Target, peroxisomal membrane associated protein 20 (pmp20) of Schizosaccharomyces pombe: MVAVGSTLPKVTLWENKPEEVVEFPSQGKFIIVGVPGAFTPPCSSQVPGYIANEKQFAAKGISGIYVVAVNDVFVTKAWKKSFDGGEQSGVHFVADWNGEFTKAFDAGFDASGLLGPLRSKRYAAVVENGKVVKVFIENEVTDVDISSADKVLSSL

Starting design, a 92-residue minibinder: MKIRIEVEIDPRTGFVYVFEVDSPEELERLLKELMEYIKELGVDKIEVRVRADDPEKARELAELIVRILKELGFTNIRVEIRGNEIRVTAEK

Predicted structure:
């Protein structure tokens, strides 16, 4: 179970291209959105809400939104581009290609029946000043409910 | 039945888990799993907030939550019920 009150795992993550490393802010408030996989129907139904509400999240003090998937950076980049407004969006589409962040964050599940051996559960985590302060964890990985942008935004 | 649950680990920090479950059985499983995690953290105080479908279900869920917290060694348990909303505070 994702650890509220802890610091984030010190694990390398990527975005945009293989040599580009993601650096999470050490100060302020931001959101990590864990998803089972890029391009899957539930994940693709969830993400537009975060893109559409970037300004509303910013008004609540959210400095960034990081969508994390156990996929390689070529997949996550193409996924970002597939959304209306995706290329222009400030939402980060983050590759955890080896699943090490997801495993260290205790957010993994065995998706061998469909997606692969390790994938991320569906969650949203609010991180404040380097610590996880609030976590929304879906009971079923296919559900988009409490981790949806609208539900997370209304809780801030 | 959808039961929204907020579990505040330490009220001074504002650290919160937010869950939604479909049954009292799922609530019990989730609370026991969370409490095993919290036991490792050495937390002395917890607040559980629940919104039920109606006041009768709220009372039933409050009784379930109190039982689970007692089983996990919490004492000084206070229950506040306002309509379909429940707040249970507990200390070790």
């Amino acid at each position: 179970m994702v650890a509220v009150g802890s610091t984030l795992p010190k694990v390398t993550l990527w975005e945009n291209k293989p040599e580009e490393v993601v650096e999470f802010p050490s100060q302020g408030k931001f959101i990590i959105v864990g998803v089972p996989g890029a391009f899957t129907p539930p994940c693709s139904s969830q993400v537009p809400g975060y893109i559409a509400n970037e300004k509303q999240f910013a008004a609540k003090g959210i400095s960034g939104i990081y969508v994390v998937a156990v996929n390689d950076v070529f997949v996550t980049k193409a996924w970002k581009k597939s959304f209306d407004g995706g290329e222009q969006s400030g939402v980060h589409f983050v590759a955890d290609w080896n699943g090490e962040f997801t495993k260290a964050f205790d957010a993994g599940f065995d998706a061998s029946g469909l997606l692969g051996p390790l994938r991320s559960k569906r969650y949203a985590a609010v991180v404040e000043n380097g610590k996880v302060v609030k976590v929304f964890i879906e009971n079923e990985v296919t559900d988009v409910d409490i981790s949806s942008a609208d539900k997370v935004l209304s809780s801030l | 039945m959808k039961i929204r649950i907020e579990v505040e680990i330490d009220p001074r920090t504002g650290f919160v888990y937010v869950f939604e479950v479909d049954s009292p059985e799922e609530l019990e499983r989730l609370l026991k799993e969370l409490m095993e995690y919290i036991k490792e953290l050495g937390v002395d105080k917890i607040e559980v907030r629940v919104r039920a479908d109606d006041p009768e279900k709220a009372r039933e869920l409050a009784e379930l939550i109190v039982r689970i917290l007692k089983e996990l060694g919490f004492t000084n348990i206070r229950v506040e019920i306002r309509g379909n909303e429940i707040r249970v505070t507990a200390e070790k």

The site on the target comprised the strand from K131 to I137, the N-terminal residues M1 to G5, loop residues D106, E138 to E140, D145 and I146, and helical S155. All structures and outcomes here were computed, and none was tested at the bench. The starting design, the first running best, could not be placed reliably on the target. Residues below belong to the binder unless marked as the target's.

The first mutant, V18->F + E20->T in strand 2, fared just as poorly as the start in the prediction and was dropped. Neither design had a dependable pose, so there were no contacts to compare.

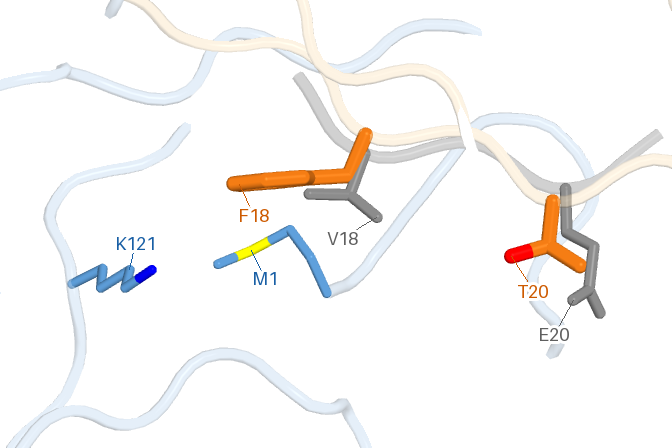
V18->F + E20->T near target M1 and K121, with the old binder laid onto the new pose, old side chains in gray, new ones in orange and target residues in blue. Here and below, any dashes link polar atoms that lie close in one sampled model; the discussion ignores those that don't recur across predictions.

V18->F alone came out ahead in the prediction and became the running best. The binder now had a defined pose, in which F18 lay against target K134 and F136 and its backbone hydrogen-bonded to that of target V135 and I137. Valine can make the same backbone bonds, so the gain probably came from the larger ring covering nonpolar surface and steadying the strand pairing. In the previous mutant, E20->T had evidently cancelled this benefit.

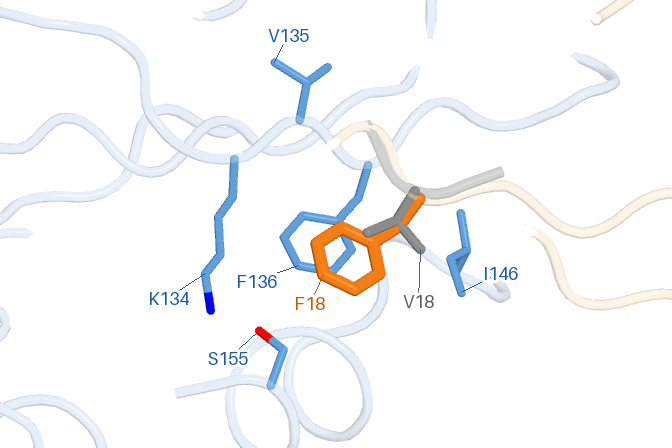
V18->F with target K134, V135, F136, I146 and S155.

E20->T + E26->R was predicted to be severely damaging. E20 had sat near target D145, while E26, in helix 1, had hydrogen-bonded to target N139 close to target E140. Removing acids from beside other acids should ease repulsion, yet the pose became uncertain, which these contacts did not explain.

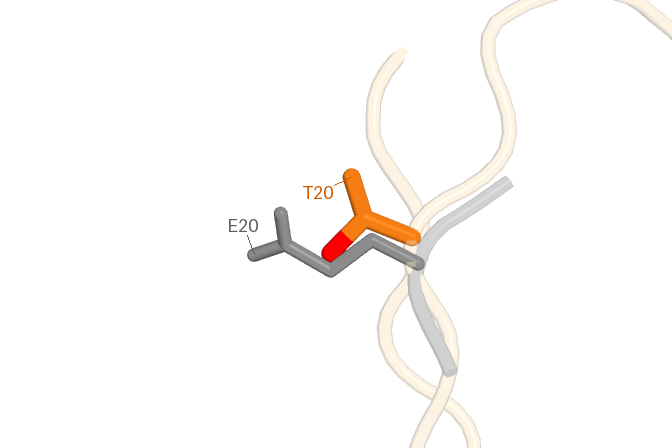
E20->T, with the old binder laid onto the new pose and no target residue in range.

E26->H + Y37->M, both in helix 1, came out behind in the prediction, without a reliable placement. E26 had bonded to target N139, and Y37 had rested on target A3. Flexible methionine may have replaced the flat ring poorly, but neither mutation was tested alone.

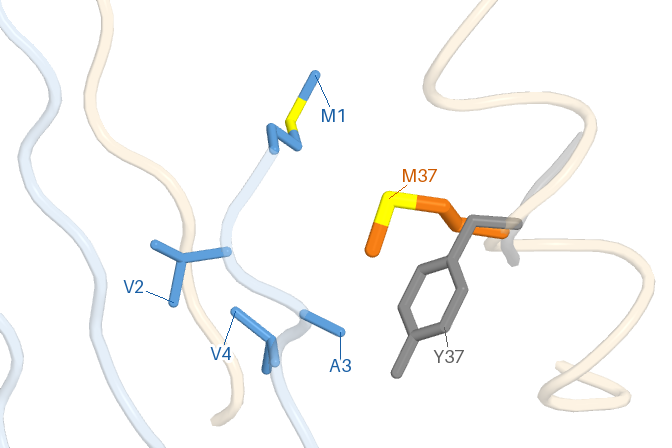
Y37->M beside target M1, V2, A3 and V4, with the old binder overlaid on the new pose.

With E20->T + R29->E + L69->F, the design fell far behind in the prediction and lost its defined pose. R29, in helix 1, had hydrogen-bonded to target N139, whereas L69, in helix 2, had made no lasting contact. E20->T had already been enough to undo the pose on this background, so the other mutations could not be judged.

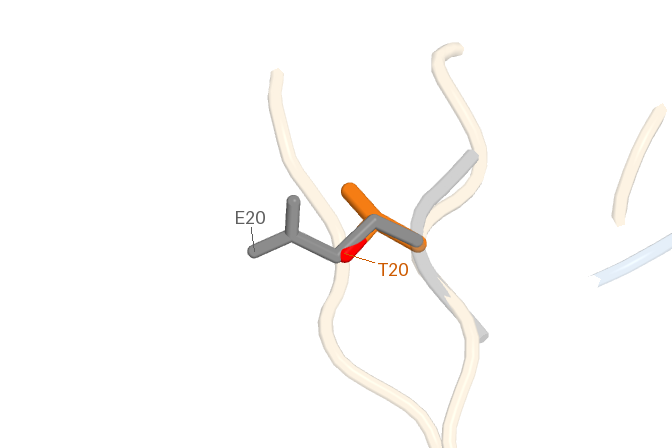
E20->T after superposing the old binder on the new pose, with no target residue nearby.

E26->R + L69->F was predicted to be tolerated, about level with the running best, and was not kept. R26 preserved the hydrogen bond to target N139, leaned against that residue and replaced the repulsion with target E140 by a salt bridge. F69, like the leucine, stayed out of the interface. Elsewhere, R4 gained contact with target K151 and E33 lost contact with target M1. The better charge match brought no net gain here.

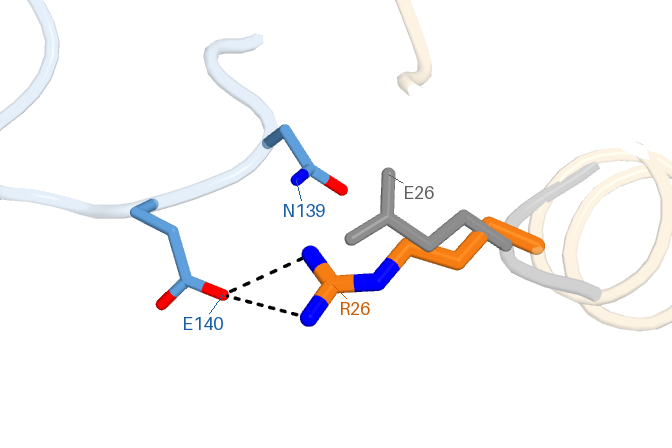
E26->R with target N139 and E140.

E20->T + E26->R + E40->K was predicted to be advantageous, and all three mutations were carried forward. T20 removed the acid near target D145 and settled against target I146, a suitable neighbour for its methyl group. R26 again bonded to target N139 and paired with target E140. Yet these two mutations had done badly together before, and the only difference was E40->K, in helix 1, where neither residue engaged the target. Contacts did not explain that rescue, though a less negative binder may have suited the target's acidic loop.

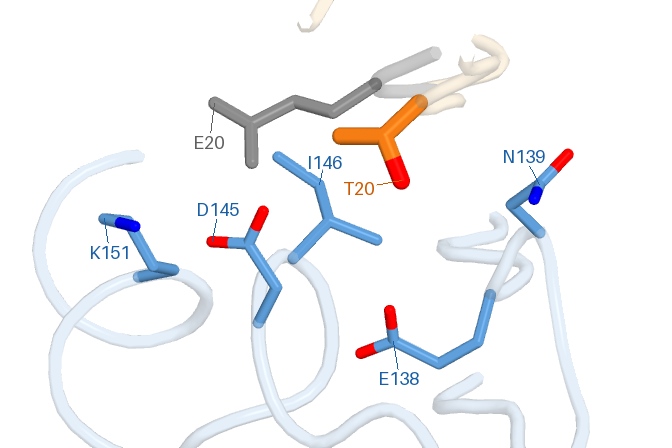
E20->T with target E138, N139, D145, I146 and K151.

R4->I + E33->A + K40->E came out far behind in the prediction, with no trustworthy pose. R4, in strand 1, had been near the like charge of target K151, and E33, in helix 1, had lain against target M1. Alanine may have been too short to keep that packing, or reversing the helpful charge change at position 40 may have mattered. The effects could not be separated.

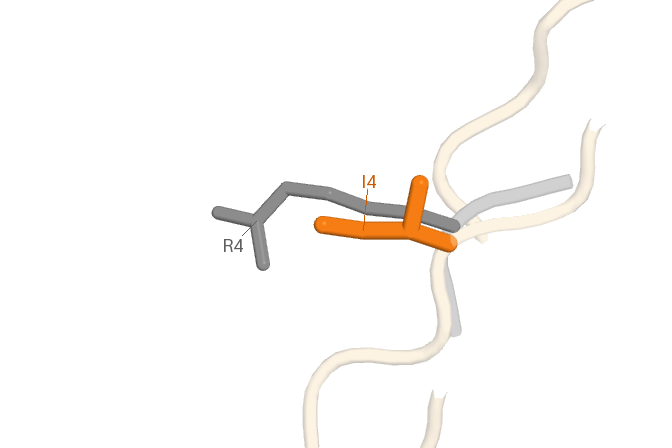
R4->I, with the old binder laid onto the new pose and no target residue close enough to draw.

For T20->E + L41->Y, the predicted damage was large, and the binder's placement became doubtful. Glutamate replaced the threonine that had met target I146, presumably restoring repulsion with target D145. L41, in helix 1, had only grazed target V4, and a bulkier tyrosine may have fitted poorly there. Either could have been responsible.

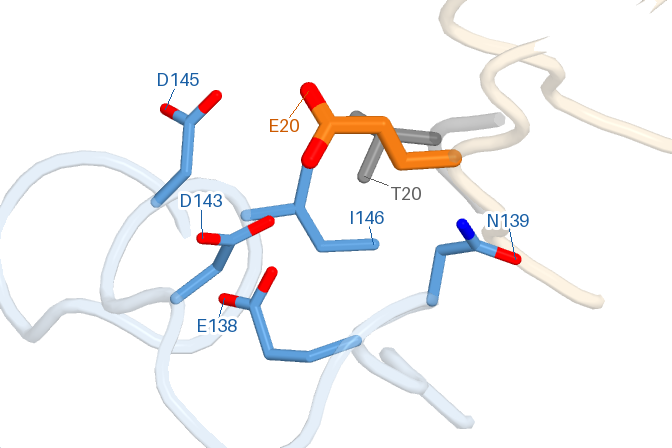
T20->E with target E138, N139, D143, D145 and I146.

K92->L, at the C-terminus, came out ahead in the prediction and joined the running best. Neither lysine nor leucine touched the target consistently, so the interface offered no explanation.

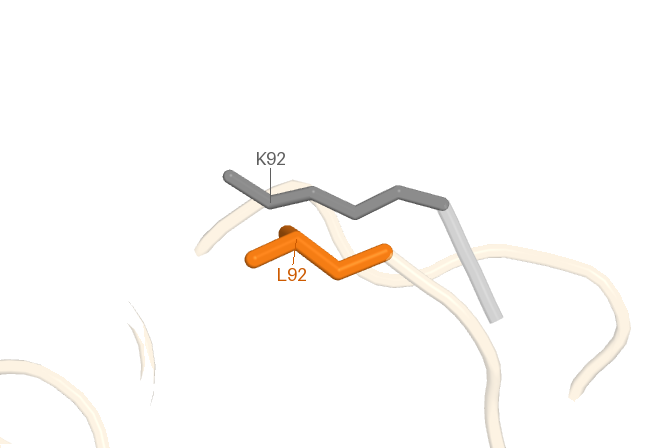
K92->L, with no target residue within drawing distance.

E36->R + L69->F was predicted to be strongly damaging. Neither E36, in helix 1, nor L69 had held a stable contact with the target, yet the mutant no longer docked reliably. The cause was not visible in the contacts.

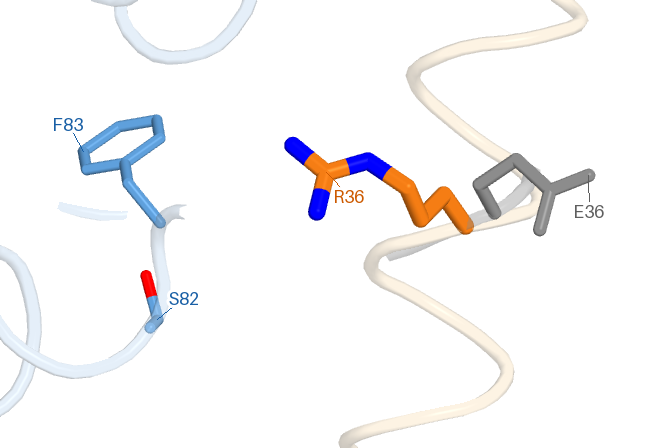
E36->R near target S82 and F83, with the old binder overlaid on the new pose.

Y17->W, in strand 2, landed far behind the running best in the prediction. Y17 had nestled among target M1, V4, V135 and I137 while hydrogen-bonding to the backbone of target V2 and V4. Tryptophan is larger and lacks the hydroxyl, so it probably could not reproduce this mix of fit and bonding. No dependable pose remained.

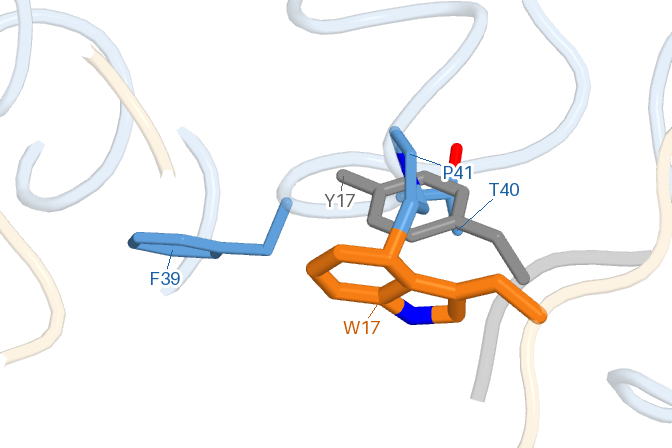
Y17->W near target F39, T40 and P41, with the old binder laid onto the new pose.

E36->R by itself was predicted to be severely damaging and left the pose unresolved. L69->F had therefore not been needed for the loss seen when the two were paired. Since E36 had no regular partner on the target, the reason remained unclear.

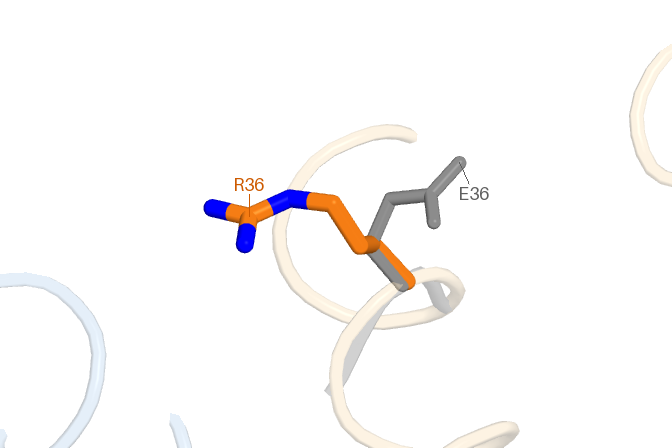
E36->R after superposing the old binder on the new pose, with no target residue in range.

R4->I + R29->E + E36->R came out ahead in the prediction and became the running best. R4 had by now formed a salt bridge with target D145 while still lying near target K151, and I4 gave up both the attraction and the repulsion. Positions 29 and 36 had no persistent target contact on either side of this comparison. The two accompanying mutations made R36 acceptable, perhaps because isoleucine favors a strand or because E29 rebalanced charge along helix 1, but neither was isolated.

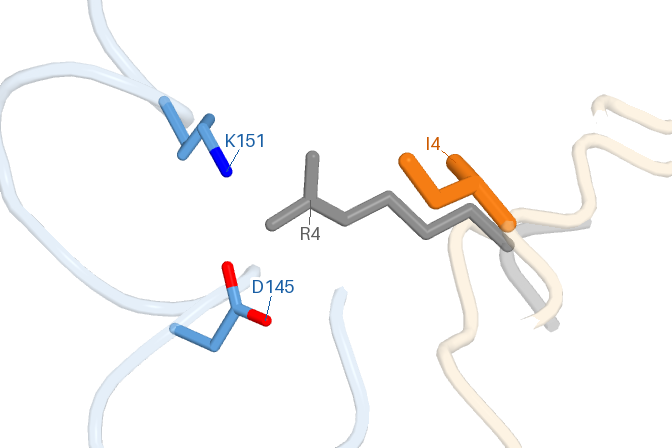
R4->I with target D145 and K151.

The best design overall carried R4->I + V18->F + E20->T + E26->R + R29->E + E36->R + E40->K + K92->L. It finished far ahead of the start in the prediction, although its interface was modelled with only moderate confidence.

Final design: MKIIIEVEIDPRTGFVYFFTVDSPERLEELLKELMRYIKKLGVDKIEVRVRADDPEKARELAELIVRILKELGFTNIRVEIRGNEIRVTAEL

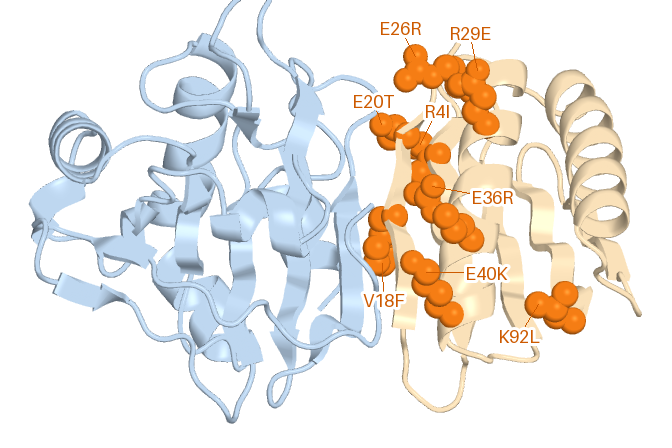
The whole final complex, with the target in pale blue, the binder in pale orange and side chains that differ from the start as orange spheres.

Against this target, the predictions favored a binder strand pairing with the target's strand, through backbone bonds from V16 to target V133 and V135 and from F18 to target V135 and I137. The clearest side-chain preferences were phenylalanine over valine at 18, covering target K134, F136, I146 and S155, and tyrosine over tryptophan at 17, reaching the backbone of the target's N-terminus. Other aromatics flanked them in the model: F15 on target V4, G5, K131 and V133, F19 on target M1 and I137, and Y37 on target M1 and A3, with hydrogen bonds to target D106 and the target M1 backbone. E33 also lay against target M1.

Near the target's acidic loop, the favored design had a small, neutral T20 against target I146, and basic R26 and K2 paired with target E140 and D145, respectively. K2 was never varied, and T20 with R26 came out ahead only alongside K40. The predictions argued against enlarging Y17, against introducing T20 or R36 without their accompanying mutations, and against assuming that a position outside the interface can be changed freely.